Q: How can a small helical binder grip a surface where greasy side chains lie among charged ones? The target is a toll/interleukin-1 receptor domain-containing protein from Enterobacteriaceae.

Target sequence: MDNKLKLFISYCHEDKHHKEEILKYLQPNEDIEVWYDKEMLAGDEFDEVISTKLEESDVFVFLITQDFLTSKYCNEIELSKALERKASDDELRIIPVILDYCTFKRSRLSLYNATPSDAKPISSYPNQKQAYLEVSEAIEDVVKYLKEKRHNLYMR

Starting binder, 65 residues: NPLLYYLLKRAGMTEKQIIVLLRIQALDEVFNKEVAKAKSDEELKAAQQLYQAGLKEIVKVAKEQ

Structure prediction before any mutation:
Amino acid sequence: MDNKLKLFISYCHEDKHHKEEILKYLQPNEDIEVWYDKEMLAGDEFDEVISTKLEESDVFVFLITQDFLTSKYCNEIELSKALERKASDDELRIIPVILDYCTFKRSRLSLYNATPSDAKPISSYPNQKQAYLEVSEAIEDVVKYLKEKRHNLYMR
Amino acid sequence: NPLLYYLLKRAGMTEKQIIVLLRIQALDEVFNKEVAKAKSDEELKAAQQLYQAGLKEIVKVAKEQ
Repeated sequence: MDNKLKLFISYCHEDKHHKEEILKYLQPNEDIEVWYDKEMLAGDEFDEVISTKLEESDVFVFLITQDFLTSKYCNEIELSKALERKASDDELRIIPVILDYCTFKRSRLSLYNATPSDAKPISSYPNQKQAYLEVSEAIEDVVKYLKEKRHNLYMR
Repeated sequence: NPLLYYLLKRAGMTEKQIIVLLRIQALDEVFNKEVAKAKSDEELKAAQQLYQAGLKEIVKVAKEQ
């Protein structure tokens, strides 16, 4: 029985509907589970639960807006912890999802390949269902890659 | 930042983990200054590559302790 990859998904409160749509397109995938659903609210604090979930997760998905990028709490602590884990674990993956026009290219997260393709914002699509499908497929491709890489390590 | 140190300690982090995050926060400040003065995509990419190299060095030093 294959272990599911653990997904940490983080997003601003006002963007919860985007998270729900993306997860809807991921729902059939048996290789991934939502390990932590981090909805950012004003006044939220970094705590031991968040720290533990970050340490245990295999895939970090960040739903990016200008508000997300300017959030002091999430940008300074949560992102720094995720980046520390990425620097120490080549198998961890960070996936920025660009929801709207923002300063993503000037952020620390621009180190990582964004979805939709070429960091095109979901809001720029004439049909946003196409964008949600594209995002979910990008996440599934990462999951498939990680599962295959882990399987190959076990077969050595 | 004594307040940041206190908050991280309350989150159950060890002294070693807190020091690593504080070093990353310092690296973030350098990155933000480099990005603020960058005038081209090439200068942005250089800032990003230096940041990535700094992250790896911080983690490497932490593992050697």

A: It has to cover target residues such as I77, L83 and L111 while accommodating K81, E84, R106 and R108. The binder approaches them with three helices. All structures and binding effects here are model predictions, and experiments might show something different. Each mutant is compared with the parent, the best design so far.

Q: What happens with R to Y at position 10 and V to N at position 59 of the binder?

A: Predicted binding is much weaker, so the parent stays. R10 has no steady contact, while V59, in helix 3, rests against target A87 and S88. Polar asparagine may suit that spot poorly, but the mutant cannot be placed reliably, and neither swap is isolated.

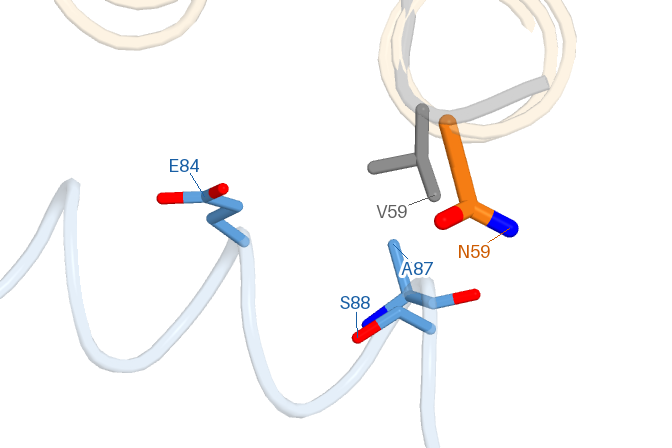
V to N at position 59, overlaid on the parent's pose near target E84, A87 and S88, with the old side chain gray, the new orange and target residues blue. These views use one predicted model apiece and draw its polar contacts as dashes; some don't hold up in repeat predictions, and the text doesn't count them.

Q: And M to F at position 13?

A: It ranks higher and becomes the parent. In the loop after helix 1, methionine touches target F46; phenylalanine instead lies against S51, I77 and K81. The backbone of binder A11 and G12 gains hydrogen bonds to S51, although helix 1 loses some packing. The rigid ring probably seats the loop more snugly.

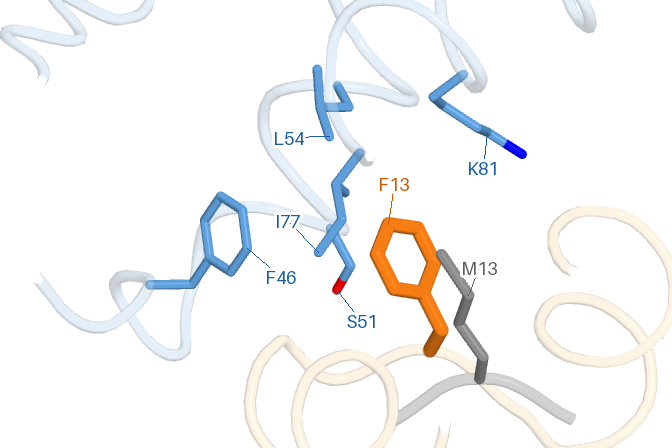
M to F at position 13, with target F46, S51, I77 and K81.

Q: What about I to A at position 19 with Q to I at position 25?

A: This is a better predicted binder, and both swaps carry forward. In helix 2, position 19 makes no steady contact either way. Q25 only grazes target E76, whereas isoleucine nestles against it, and binder L55 and V59 gain contact with target A87. Closer packing may explain the gain, though the credit cannot be divided.

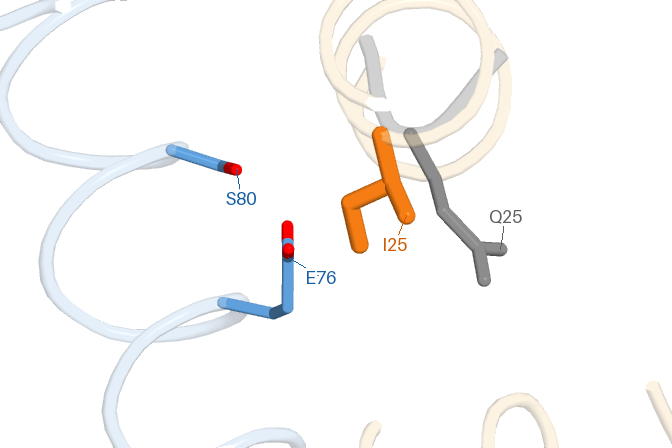
Q to I at position 25, with target E76 and S80.

Q: How do D to S at position 28 and Q to K at position 48 fare?

A: Predicted binding is essentially unchanged, and neither is kept. In helix 2, D28 forms a salt bridge with target R108 but sits near the like-charged E76. Serine hydrogen-bonds to R108, perhaps trading away attraction and repulsion together. In helix 3, lysine preserves glutamine's contacts with target K105, S110 and L111.

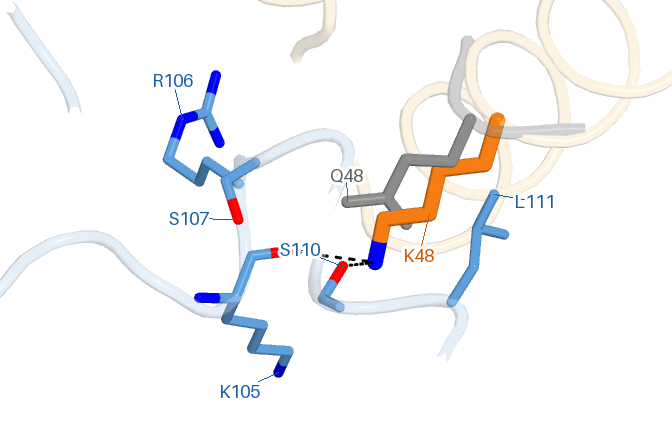
Q to K at position 48, with target K105, S110 and L111.

Q: What of F to L at position 13 and A to V at position 38?

A: The mutant ranks far lower and is dropped. F13 now reaches target S51, L54, I77 and K81, while leucine keeps only S51. Loop position 38 just brushes target R106 either way, so losing the ring is the likelier cause.

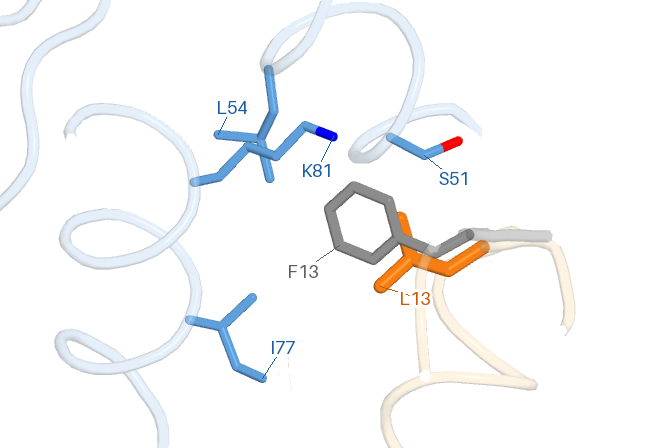
F to L at position 13, with target S51, L54, I77 and K81.

Q: Suppose we combine L to H at position 4, D to S at position 28 and K to E at position 45?

A: Predicted binding is stronger, making this the parent. In helix 1, histidine keeps leucine's contact with target Y73 but gives up I77. S28 again replaces the R108 salt bridge with a hydrogen bond, and position 45 has no steady partner. Binder Q48 shifts its hydrogen bond from the backbone of target K105 to that of S107. These contacts don't clearly explain the gain.

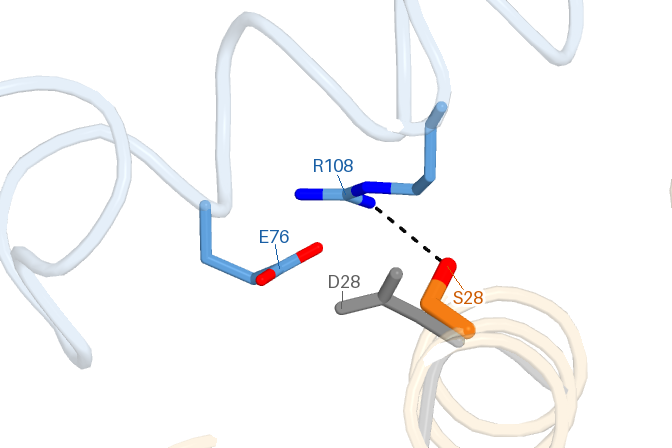
D to S at position 28, with target E76 and R108.

Q: And N to D at position 1 with N to E at position 32?

A: The pair ranks higher and is kept. At the binder's tip, aspartate retains the hydrogen bond to target Y73 and also leans against it. In helix 2, E32 lightly touches target R108, where asparagine had no steady contact. A carboxylate accepts hydrogen bonds well and complements nearby arginine, so either swap could help.

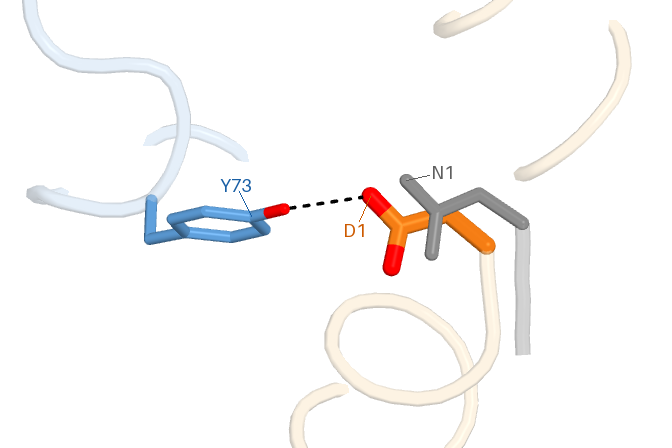
N to D at position 1, with target Y73.

Q: What does D to L at position 1 do?

A: It gives a much poorer predicted binder, so D1 stays. Leucine's side chain cannot hydrogen-bond, and it loses target Y73 entirely. Binder H4 also loses Y73 and a hydrogen bond to the backbone of target K72. A polar first residue seems to anchor this end of helix 1.

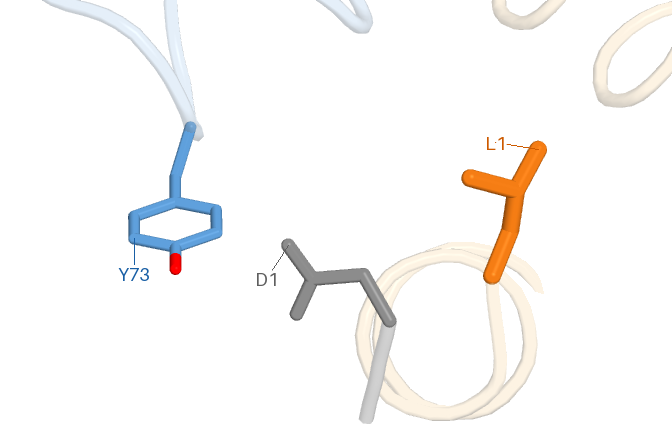
D to L at position 1, with target Y73.

Q: How about L to H at position 3 and V to P at position 35?

A: Predicted binding is far weaker, and the parent stands. L3 lies against target Y73, and V35 touches and hydrogen-bonds to target R106 through a backbone link. Proline may disrupt helix 2, but the mutant's placement is too uncertain to tell.

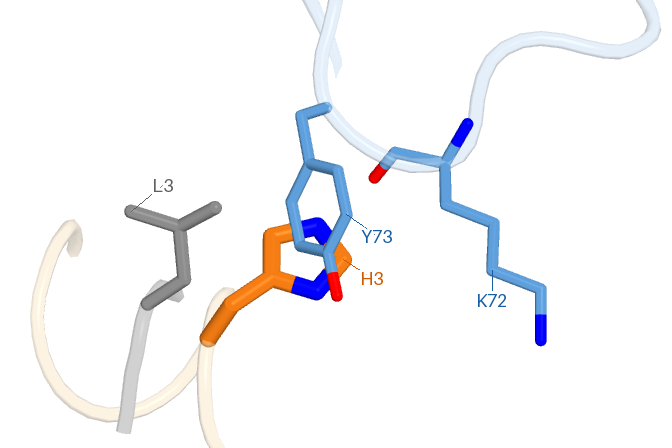
L to H at position 3, overlaid on the parent's pose near target K72 and Y73.

Q: What comes of L to W at position 3, G to V at position 12 and L to Y at position 21?

A: The trio ranks much lower and is discarded. W3 spreads from target Y73 onto K72 and E76, but binder D1 and H4 lose their hydrogen bonds. V12 touches target E48 and forfeits glycine's bond to S51. In helix 2, Y21 hydrogen-bonds to target K81 but loses E84. The added bulk may displace existing anchors.

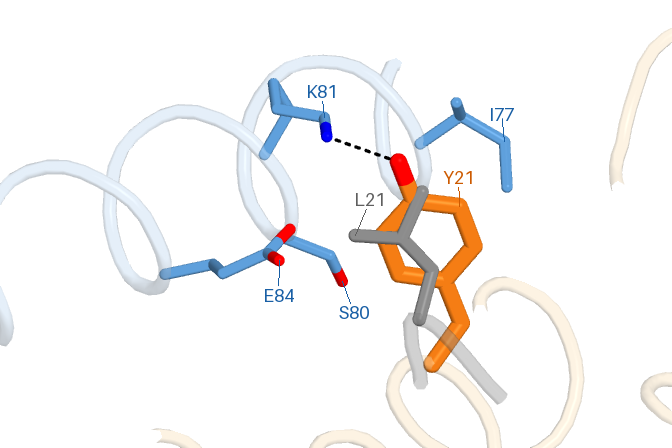
L to Y at position 21, with target S80, K81 and E84.

Q: And F to Q at position 13 with V to R at position 59?

A: This is a far poorer predicted binder, and neither swap stays. Glutamine loses target L54 and only skims S51 and K81, while binder A11 loses its bonds to S51. Position 59 moves from target E84 to S88 without forming a salt bridge. Both swaps give up nonpolar packing, a plausible cost.

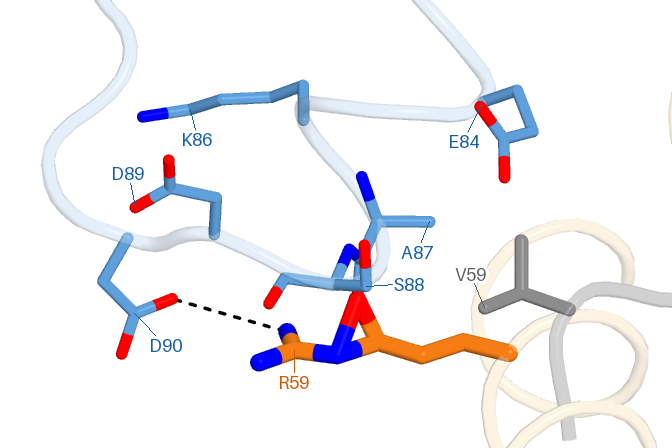
V to R at position 59, with target E84, A87 and S88.

Q: What about V to T at position 20, I to V at position 25 and Q to H at position 48?

A: Predicted binding is much weaker, so the parent remains. All three keep their target partners: E84 for position 20, E76 for 25, and S107, S110 and L111 for 48. Elsewhere, binder D1 and H4 lose hydrogen bonds, while E32 gains a salt bridge to target K72. The local contacts don't account for so large a drop.

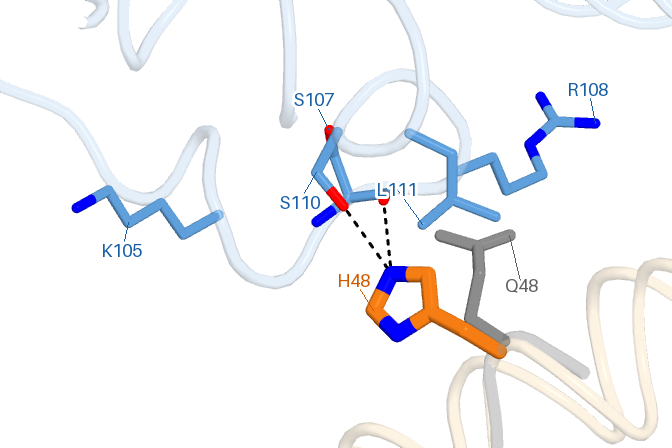
Q to H at position 48, with target S107, S110 and L111.

Q: How do L to D at position 8 and F to M at position 31 compare?

A: They rank far lower and are set aside. In the parent, L8 meets target I77, and F31, in helix 2, covers S107 and R108. Charge beside isoleucine, or losing a flat ring against arginine, could each hurt, but no dependable binding arrangement emerges.

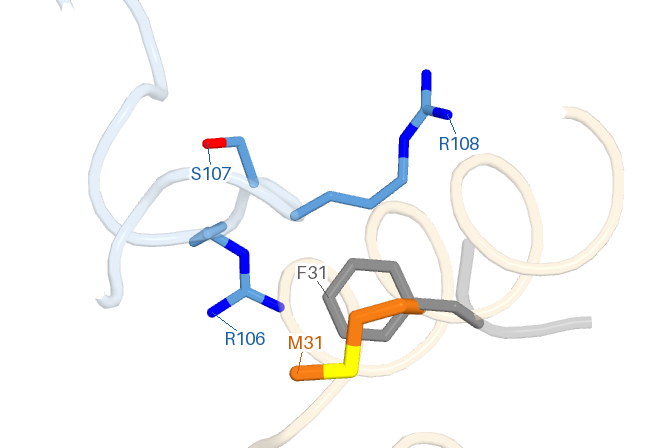
F to M at position 31, overlaid on the parent's pose near target S107 and R108.

Q: Take S to L at position 28 and V to I at position 35.

A: The result is a much poorer predicted binder, which is not kept. L28 reaches target L83 but cannot make serine's hydrogen bond to R108. I35 keeps target R106 and adds S107, while binder A11 and G12 lose bonds to target S51. Extra packing apparently fails to repay the lost hydrogen bonds.

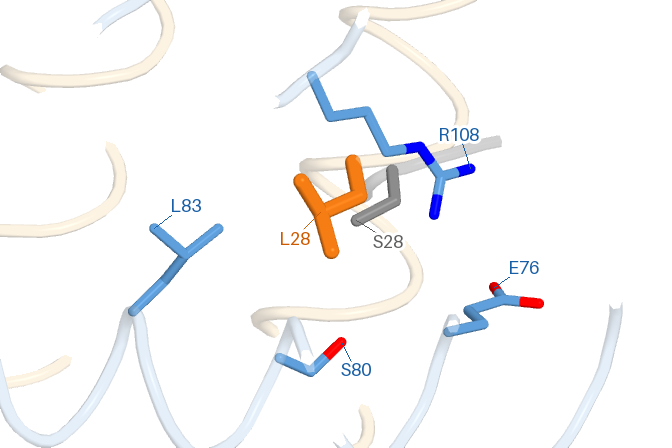
S to L at position 28, with target L83 and R108.

Q: And F to R at position 13 with L to M at position 21?

A: Predicted binding is far weaker, leaving the parent in place. Arginine hydrogen-bonds to target S51 and forms a salt bridge with E55, but loses L54 and brings positive charge close to K81. M21 loses target E84, and binder A11 loses its S51 bonds. The salt bridge seems insufficient compensation.

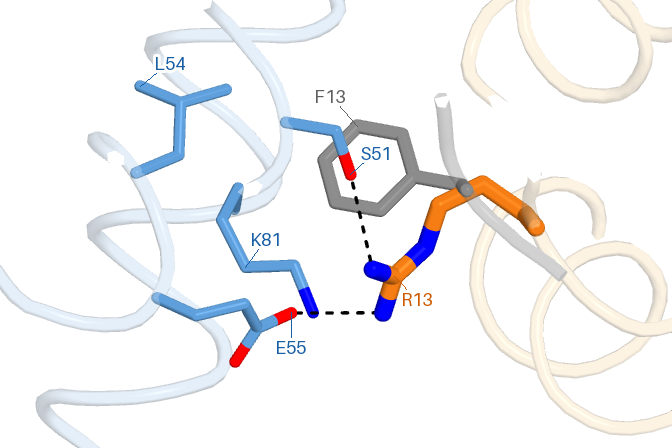
F to R at position 13, with target S51, L54, E55 and K81.

Q: What happens with L to V at position 3 and I to Y at position 24?

A: This mutant ranks much lower and is dropped. V3 still touches target Y73. In helix 2, I24 contacts target S80 and E84, but tyrosine keeps only E84, which binder V59 then loses. The ring may be too bulky here, though the swap isn't isolated.

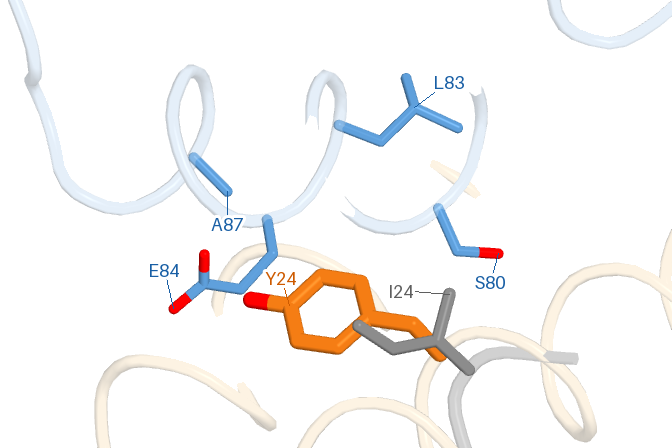
I to Y at position 24, with target S80 and E84.

Q: Which design is best overall?

A: It is the parent carrying D1, H4, F13, A19, I25, S28, E32 and E45, a far better predicted binder than the start, with a confidently modelled interface.

Its sequence: DPLHYYLLKRAGFTEKQIAVLLRIIALSEVFEKEVAKAKSDEELEAAQQLYQAGLKEIVKVAKEQ

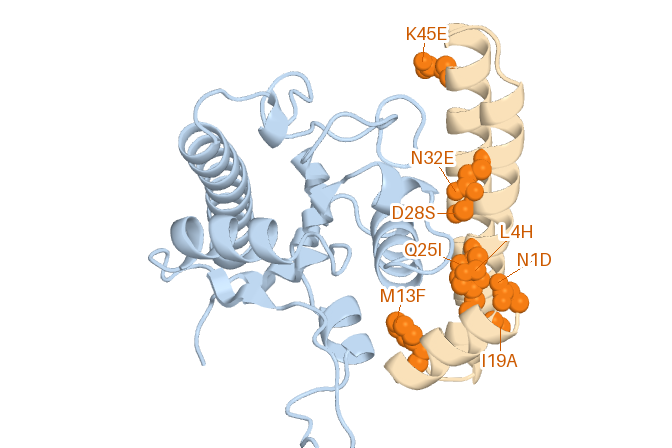
The final complex, with the target pale blue, the binder pale orange and changed side chains as orange spheres.

Q: What does this target want from a binder?

A: The predictions favor phenylalanine at binder position 13, against target S51, L54 and K81, and a hydrogen-bond acceptor at position 1 for target Y73. These have the clearest support, from single swaps.

The favored design also bonds its loop backbone at 11 and 12 to target S51 and sets L8 against target I77. Medium-sized nonpolar side chains at 20, 21, 24 and 25 cover the target helix from E76 to E84. Small, polar S28, aromatic F31 and V35 meet target R106 to R108, while Q48 hydrogen-bonds to target S107 and S110, and Y51 and L55 cover target L83.

The predictions disfavor leucine at position 1. More tentatively, because the swaps came in groups, they argue against replacing F13, adding bulk at 12, 21, 24 or 28, putting proline at 35, or making 8 or 59 polar.